# Changing a minibinder against an Agromyces DNA ligase, step by step

Target, a sequence from an Agromyces ATP-dependent DNA ligase: MDVFVSRSGGLAGLRLVWHVHVDEQPDRDDWYLLIRQVPWEQVPPVPPEPDRYVYRIRCEPHEATLAERQLTGPWRRLVDRVQETSEPERARPANGSDRGLKRPATPPGRDA

Starting minibinder, 89 residues: SEAEENAYYLSEEEIEEMVKRAAKSPTLMKMLKKEVKDLIKYIKLMPNFVLKVMKYLKKHAHLNPKLLKIYKKMEKGYKKYLIRKKANQ

This is the structural model for those sequences.
Amino acid sequence: MDVFVSRSGGLAGLRLVWHVHVDEQPDRDDWYLLIRQVPWEQVPPVPPEPDRYVYRIRCEPHEATLAERQLTGPWRRLVDRVQETSEPERARPANGSDRGLKRPATPPGRDA
Amino acid sequence: SEAEENAYYLSEEEIEEMVKRAAKSPTLMKMLKKEVKDLIKYIKLMPNFVLKVMKYLKKHAHLNPKLLKIYKKMEKGYKKYLIRKKANQ
């Protein structure tokens, strides 16, 4: 079982990814309990808020996207535990842009 | 490489605008301080981006004394990173 946490947005626009191999953890039973407490089916829509972090949390078959303000309760506990247990990696594009997005778009001329 | 970093991070023009915006806004200054802590913590992932942020913090430090404080924190963190990197070869 693998848990991925991606954090993006903010003022600097950094995208970082944390990854934990849960089955390799000495405390994997605590991890399973924590993941089970997450309400994967009850994710509210993400509001558009500039300069704030957005979190993408993936634990197959589950995936959820949350704004930083929505990162509360079991979501906060899971993200904190993942970030405490791992060091982040920089998100890189696949060579050839196989994910369907070919380039970072320059934002339209919209200010703040 | 530097070109690959720019594909995922702000351009130098965007970094400069970010710094100038933070100089004028207490809300953005608080956000910048928070993000600089992460930049220092994860500096080995993006050393060139950190150097570019430091460049524009120093260039515009006259706009707000908090920018100079942030620059000095980043400079200290970058020096520690260089020491650790040399120790690891």
């Amino acid at each position: 079982m693998d848990v991925f946490v991606s954090r993006s947005g903010g003022l600097a626009g950094l995208r970082l990814v944390w990854h934990v191999h849960v089955d390799e953890q000495p405390d994997r039973d605590d991890w399973y309990l924590l993941i089970r407490q997450v309400p994967w089916e009850q994710v509210p829509p993400v509001p558009p808020e500039p300069d704030r972090y957005v979190y993408r949390i993936r634990c197959e078959p589950h995936e959820a996207t949350l704004a930083e303000r929505q990162l509360t309760g079991p979501w906060r506990r899971l993200v904190d535990r993942v970030q405490e247990t791992s060091e982040p990696e920089r998100a890189r594009p696949a060579n050839g842009s196989d994910r369907g997005l070919k380039r970072p778009a320059t934002p339209p001329g919209r200010d703040a | 490489s530097e070109a690959e970093e720019n594909a995922y991070y702000l351009s130098e023009e965007e970094i400069e605008e970010m710094v100038k915006r933070a100089a004028k806004s207490p809300t953005l200054m608080k956000m910048l301080k928070k993000e600089v802590k992460d930049l220092i913590k994860y500096i080995k992932l993006m050393p060139n981006f950190v150097l570019k942020v430091m460049k524009y913090l120093k260039k515009h430090a006259h706009l707000n004394p908090k920018l100079l404080k942030i620059y000095k924190k980043m400079e200290k963190g970058y020096k520690k990173y260089l020491i650790r990197k040399k120790a690891n070869q």

The site centred on an uncharged target loop, G10 to L14. Around it lay the target's strand residues R7, L16 and W18, a patch comprising D51, R52, Y53 and E68, and a loop from E87 to P93. The binder met this surface mainly with its second helix, helped by its N-terminal loop and the first and third helices.

All structures and outcomes described here came from computational prediction, and none was measured. Each step changed the template, meaning the best design up to that point, and was compared with it.

Step 1. In silico, the D38→P variant's affinity declined sharply relative to the template. The binder's D38, in the second helix, had formed a salt bridge with target R7, and the variant could not be placed reliably on the target. Proline lacks both the charge and the backbone NH that a helix needs, so it may have distorted the main binding helix.

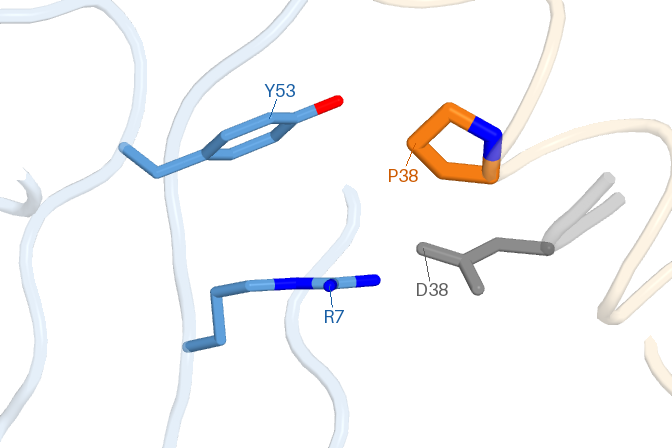
D38→P, with the old side chain in gray, the new one in orange, and target R7 and Y53 in blue. In every panel, a dashed line is a polar contact in that particular model; the text counts only contacts that most of the models share.

Step 2. In terms of predicted binding, Y42→N made the binder far inferior to the template. The tyrosine had reached from the second helix to lie against target L16 and P88. No convincing complex emerged with asparagine, which was probably too short and polar to cover those nonpolar side chains.

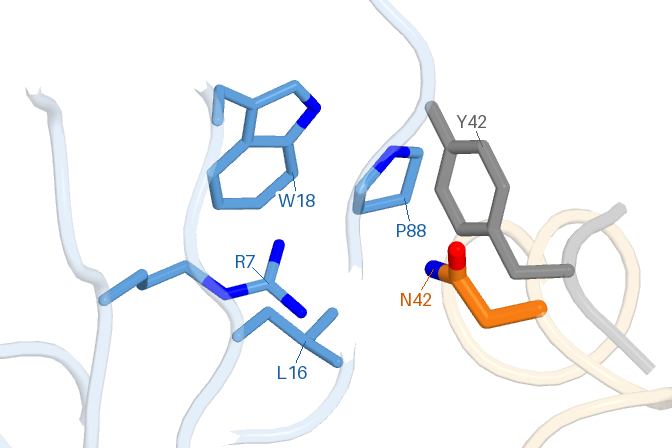
Y42→N beside target R7, L16, W18 and P88.

Step 3. For M18→R/L28→T/F49→V, the computed call was worse. M18 in the binder's first helix had rested on target L11 and A12, L28 in the second had grazed target L11 and D51, and F49 in the third had covered target A12 and L14. The variant's position was uncertain. Adding charge and shrinking side chains around a nonpolar loop plausibly hurt, but no single change could be blamed.

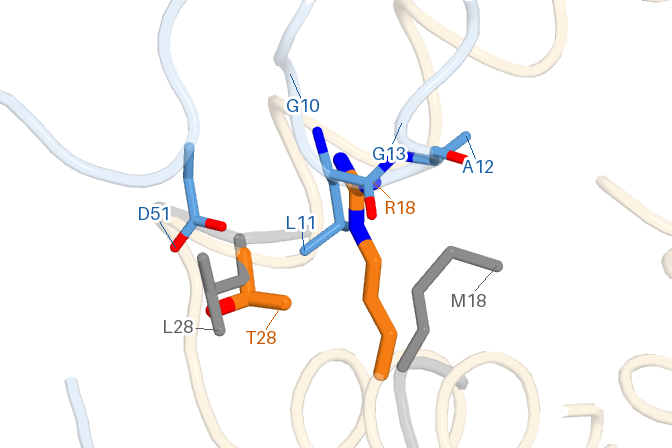
M18→R/L28→T near target G10 to G13 and D51, with the variant overlaid on the template's pose.

Step 4. The L45→K variant received a predicted verdict of impaired binding. At the end of the binder's second helix, L45 had pressed against target P88 while its backbone hydrogen-bonded to target R90. Lysine left no dependable binding arrangement, perhaps because a positive charge suited neither the proline ring nor the nearby arginine.

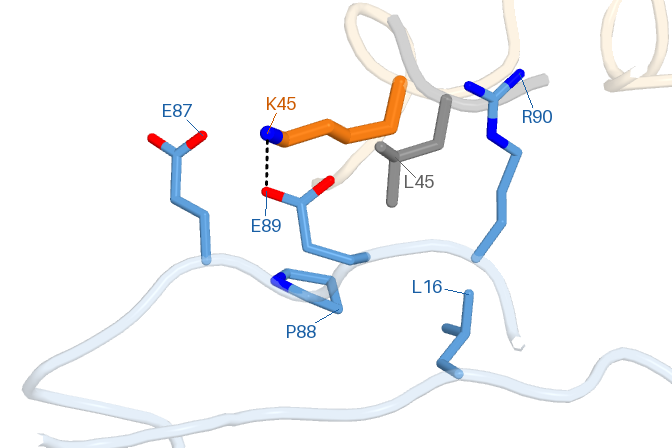
L45→K with target L16 and E87 to R90.

Step 5. Once Y8→R/Y9→F/Y42→N was made, the binder was expected to grip more loosely than the template. In its N-terminal loop, Y8 had contacted target R92 and P93, and Y9 had touched target L14. The new contacts could not be established. Y42→N had been damaging alone and could account for the loss, though why the decline was milder here remained unclear.

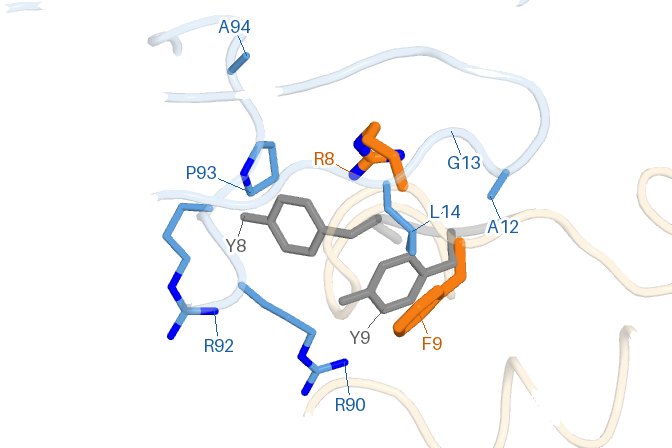
Y8→R/Y9→F near target L14, R90, R92 and P93.

Step 6. The Y8→M variant's modelled affinity was on par with the template's. The tyrosine's packing against target R92 and P93, and its hydrogen bond to the R92 backbone, gave way to methionine lying along target R90 and A91. Binder M31 also picked up target R52. The new contacts apparently offset the old, and the change was not kept.

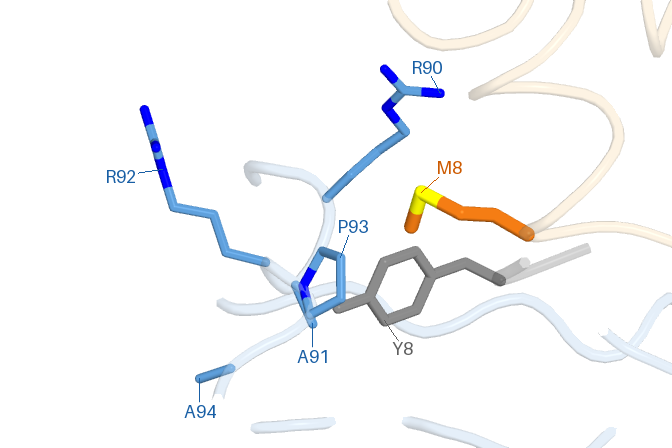
Y8→M alongside target R90 to A94.

Step 7. E4→W/E5→Q/Y9→L left the binder inferior to the template in predicted binding. All three positions lay in its N-terminal loop, where E4 had no consistent partner, E5 brushed target R90 and Y9 leaned on target L14. With no trustworthy model of the complex, the loss could not be traced to any one change.

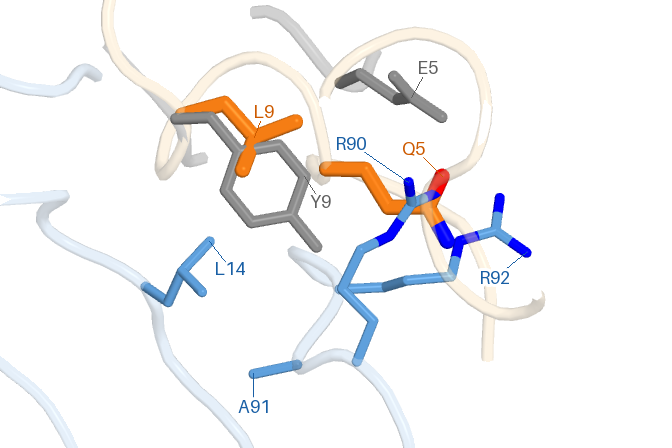
E5→Q/Y9→L near target L14 and R90 to R92, with the variant overlaid on the template's pose.

Step 8. For Y9→F/E35→L/Y42→N, the computed call was far worse. E35, in the binder's second helix, had nestled against target G10, L11 and A12 and hydrogen-bonded to the backbone of the last two. Leucine's side chain could make no such bonds, and the variant found no clear placement. The presence of Y42→N, however, prevented a separate judgement of the other changes.

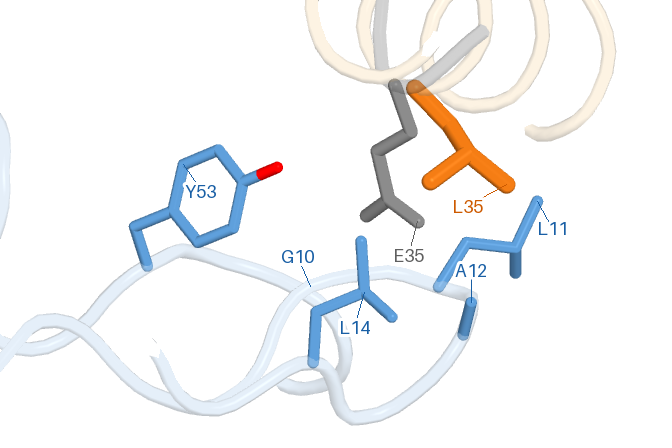
E35→L facing target G10, L11, A12, L14 and Y53.

Step 9. The predicted verdict on E16→K/K44→S/H60→D was an equivalent binder. Its positions 16 and 60, in the first and third helices, had no lasting target contact before or after. Serine at 44, in the second helix, gave up a salt bridge to target E87. The binder shifted, its M31 gaining target R52 and its M18 losing target A12. The bridge seemed dispensable in this combination, and the template stayed.

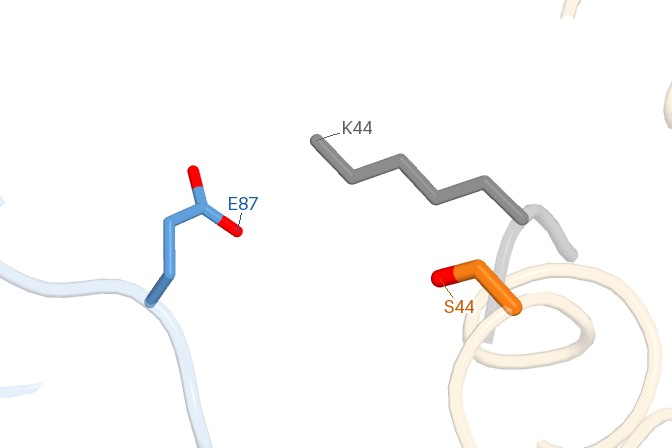
K44→S opposite target E87.

Step 10. With E35→L alone, the binder was expected to hold about as tightly as the template. Leucine traded the hydrogen bonds to the target backbone for packing against target A12 and L14. As the binder moved, its M18, R21 and L39 lost contact with target A12, D51 and L14, respectively. Nonpolar contact may have compensated, which pointed to Y42→N as the likelier problem in step 8. The template kept E35.

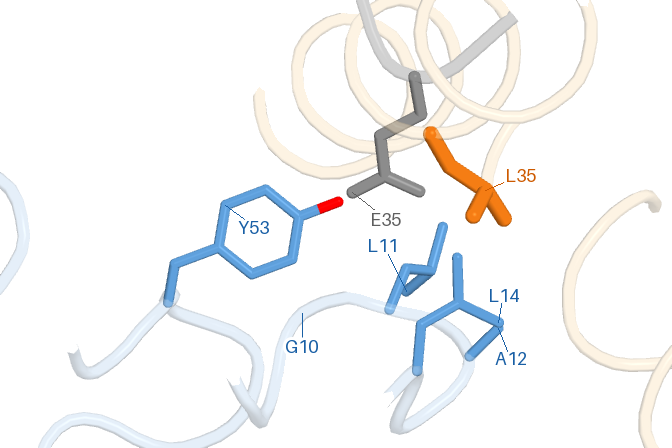
E35→L among target G10, L11, A12, L14 and Y53.

Step 11. In silico, the affinity of Y8→K/M31→E/L45→R fell far below the template's. Binder Y8 and L45 had contacted target R92 and R90, respectively, and M31 in the second helix had skimmed target L11 and D51. Each change thus put a charge near a like charge. Repulsion was a reasonable guess, but there was no reliable complex to check it against.

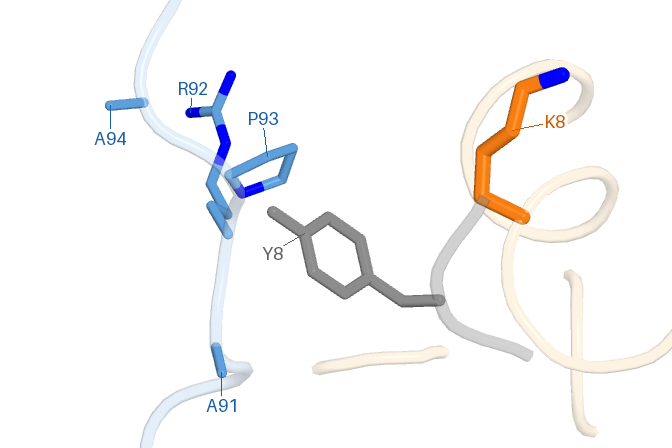
Y8→K near target A91 to A94, with the variant overlaid on the template's pose.

Step 12. In predicted binding, D38→S made the binder superior to the template. The salt bridge to target R7 became a hydrogen bond, and the binder repositioned. Its K34 and E35 gained packing against target Y53, while E35 stopped packing against target G10 and L11, and binder M18 left target A12. Unlike proline, serine perhaps kept a link to R7 while letting the helix settle toward Y53. This variant became the template.

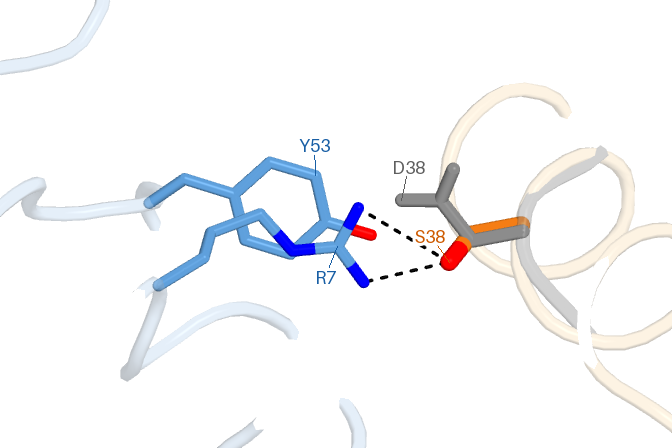
D38→S with target R7 and Y53, the earlier binder overlaid on the new pose.

Step 13. For N6→D/Y8→D/L28→K, the computed call was better. The binder shifted again, and its K28 formed a salt bridge with target D51, where leucine had only grazed target L11. In the binder's loop, position 6 went from no regular contact to brushing target R92. D8 exchanged the tyrosine's packing against target R90 and P93 for faint contacts that included target R15 and R90. Better charge matching was a plausible cause, though no change was isolated. All three were carried forward.

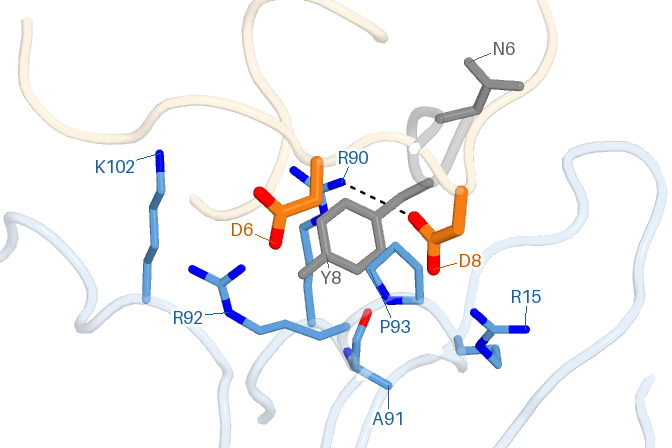
N6→D/Y8→D near target R15 and R90 to P93, the earlier binder overlaid on the new pose.

Step 14. The L10→Y variant drew a predicted verdict of impaired binding. Either residue at this binder loop position lay against target A12, but with tyrosine the binder moved and its neighbouring Y9 lost target R90. The larger ring may have displaced the loop without gaining a partner.

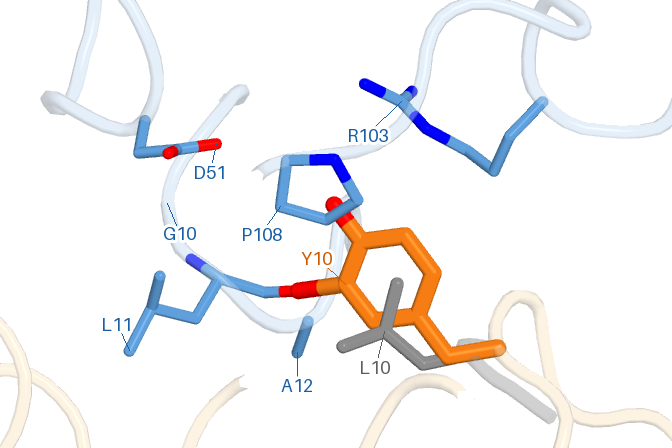
L10→Y near target G10 to A12 and D51, the earlier binder overlaid on the new pose.

Step 15. Once L45→Y was made, the binder was expected to grip far more loosely than the template. Leucine had sat against target P88, E89 and R90. Tyrosine lost E89 but kept the other two and added hydrogen bonds, so the contacts did not explain so large a drop. The ring may have fitted poorly.

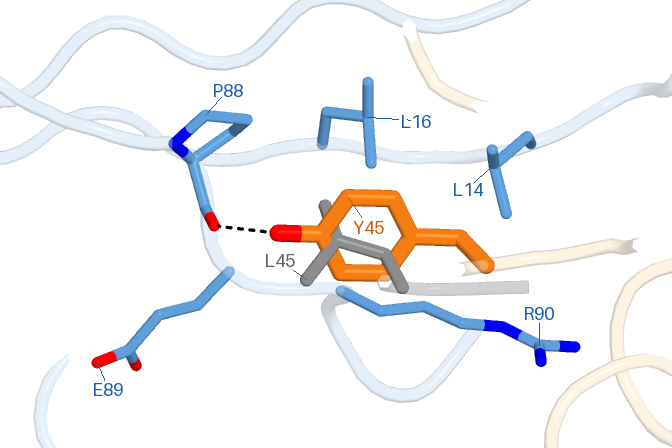
L45→Y with target L14, L16 and P88 to R90.

Step 16. The Y9→L variant's modelled affinity improved greatly over the template's. Leucine touched target L14 and R90 just as tyrosine had, and the differences lay elsewhere. Binder D6 gained a salt bridge to target R90, binder L10 a backbone-to-backbone hydrogen bond with target A12, and binder E35 packing against target G10. Meanwhile, target L11 lost its contact with binder L32 and its hydrogen bond with binder E35. The smaller side chain probably let the loop seat better, and it was kept. The same change had been part of the losing set in step 7, on an earlier template, which showed how much context could matter.

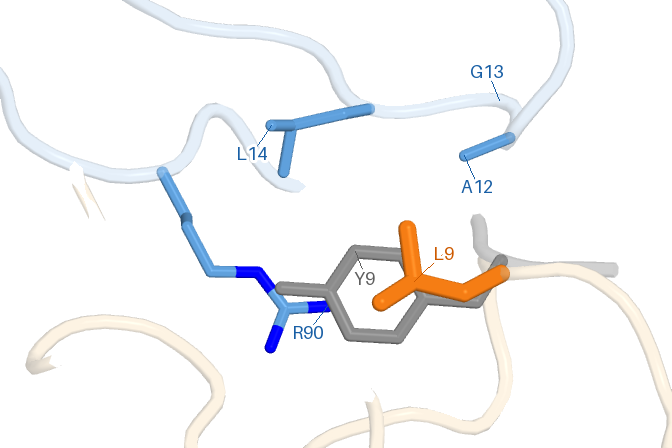
Y9→L beside target A12, G13, L14 and R90.

Step 17. K34→Y left the binder level with the template in predicted binding. In the second helix, lysine had lain against target Y53 and formed a salt bridge with target E68. Tyrosine touched both and hydrogen-bonded to E68, while binder K28 lost its bridge to target D51. The exchange seemed to balance out, and K34 stayed.

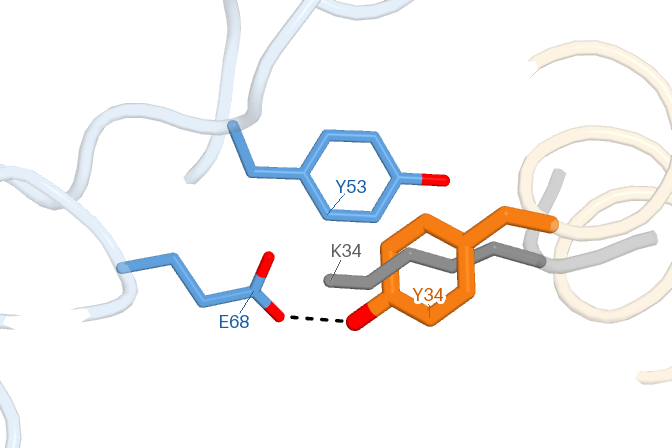
K34→Y with target Y53 and E68.

Step 18. For L45→S, the computed call was far worse. Leucine had packed against target P88 and R90, with a backbone hydrogen bond to the latter, whereas serine hardly reached R90. The binder slid, gaining contacts with target L11, A12 and Y53 but losing the bonds that its D6 and L10 had acquired in step 16. This suggested that L45 helped position the wider interface.

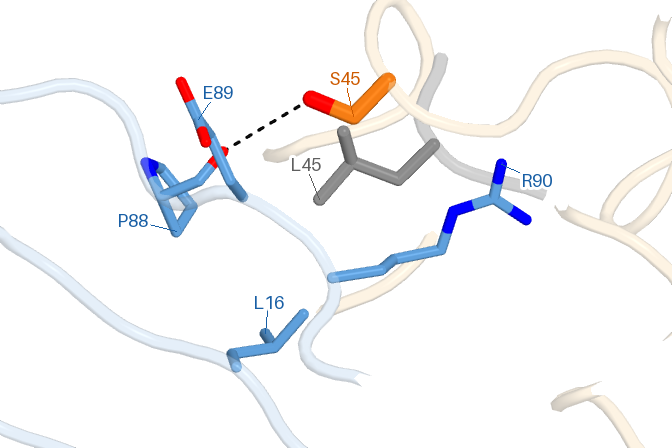
L45→S with target L16 and P88 to R90.

The best design overall came from step 16. It carried N6→D/Y8→D/Y9→L/L28→K/D38→S and was predicted to bind far better than the starting design, with a confidently modelled interface.

Final sequence: SEAEEDADLLSEEEIEEMVKRAAKSPTKMKMLKKEVKSLIKYIKLMPNFVLKVMKYLKKHAHLNPKLLKIYKKMEKGYKKYLIRKKANQ

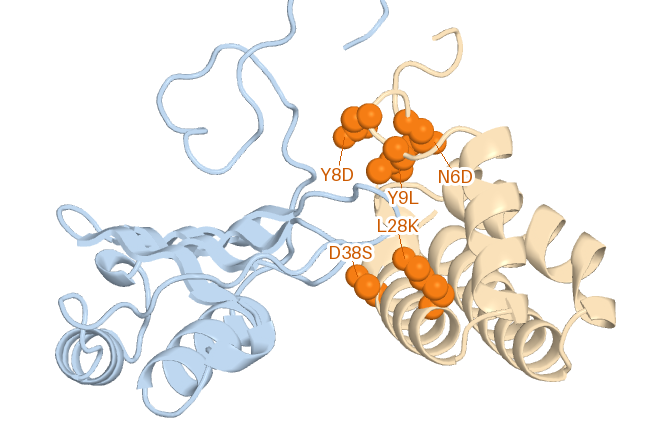
The whole final complex, with the target in pale blue, the binder in pale orange and the side chains that differ from the start as orange spheres.

The predictions favored keeping two anchors in the binder's second helix: tyrosine at 42, against target L16, W18 and P88, and leucine at 45, against target P88 and R90. Around the target's G10 to L14 loop, they preferred leucine to tyrosine at binder positions 9 and 10, while the binder's M18, M31, M46 and F49 supplied further nonpolar cover. Among polar contacts, they favored a small hydrogen-bonding serine at binder position 38, facing target R7. They also favored, as a set, aspartates at binder positions 6 and 8 near target R90 and lysine at 28 near target D51. Binder positions 34, 35 and 44 tolerated a substitution without gain.

The predictions argued against proline at binder position 38, a short polar residue at 42, and a charged, small or aromatic replacement at 45. On the weaker evidence of combined changes, they also disfavored thinning the nonpolar cover or placing like charges beside the target's D51, R90 and R92.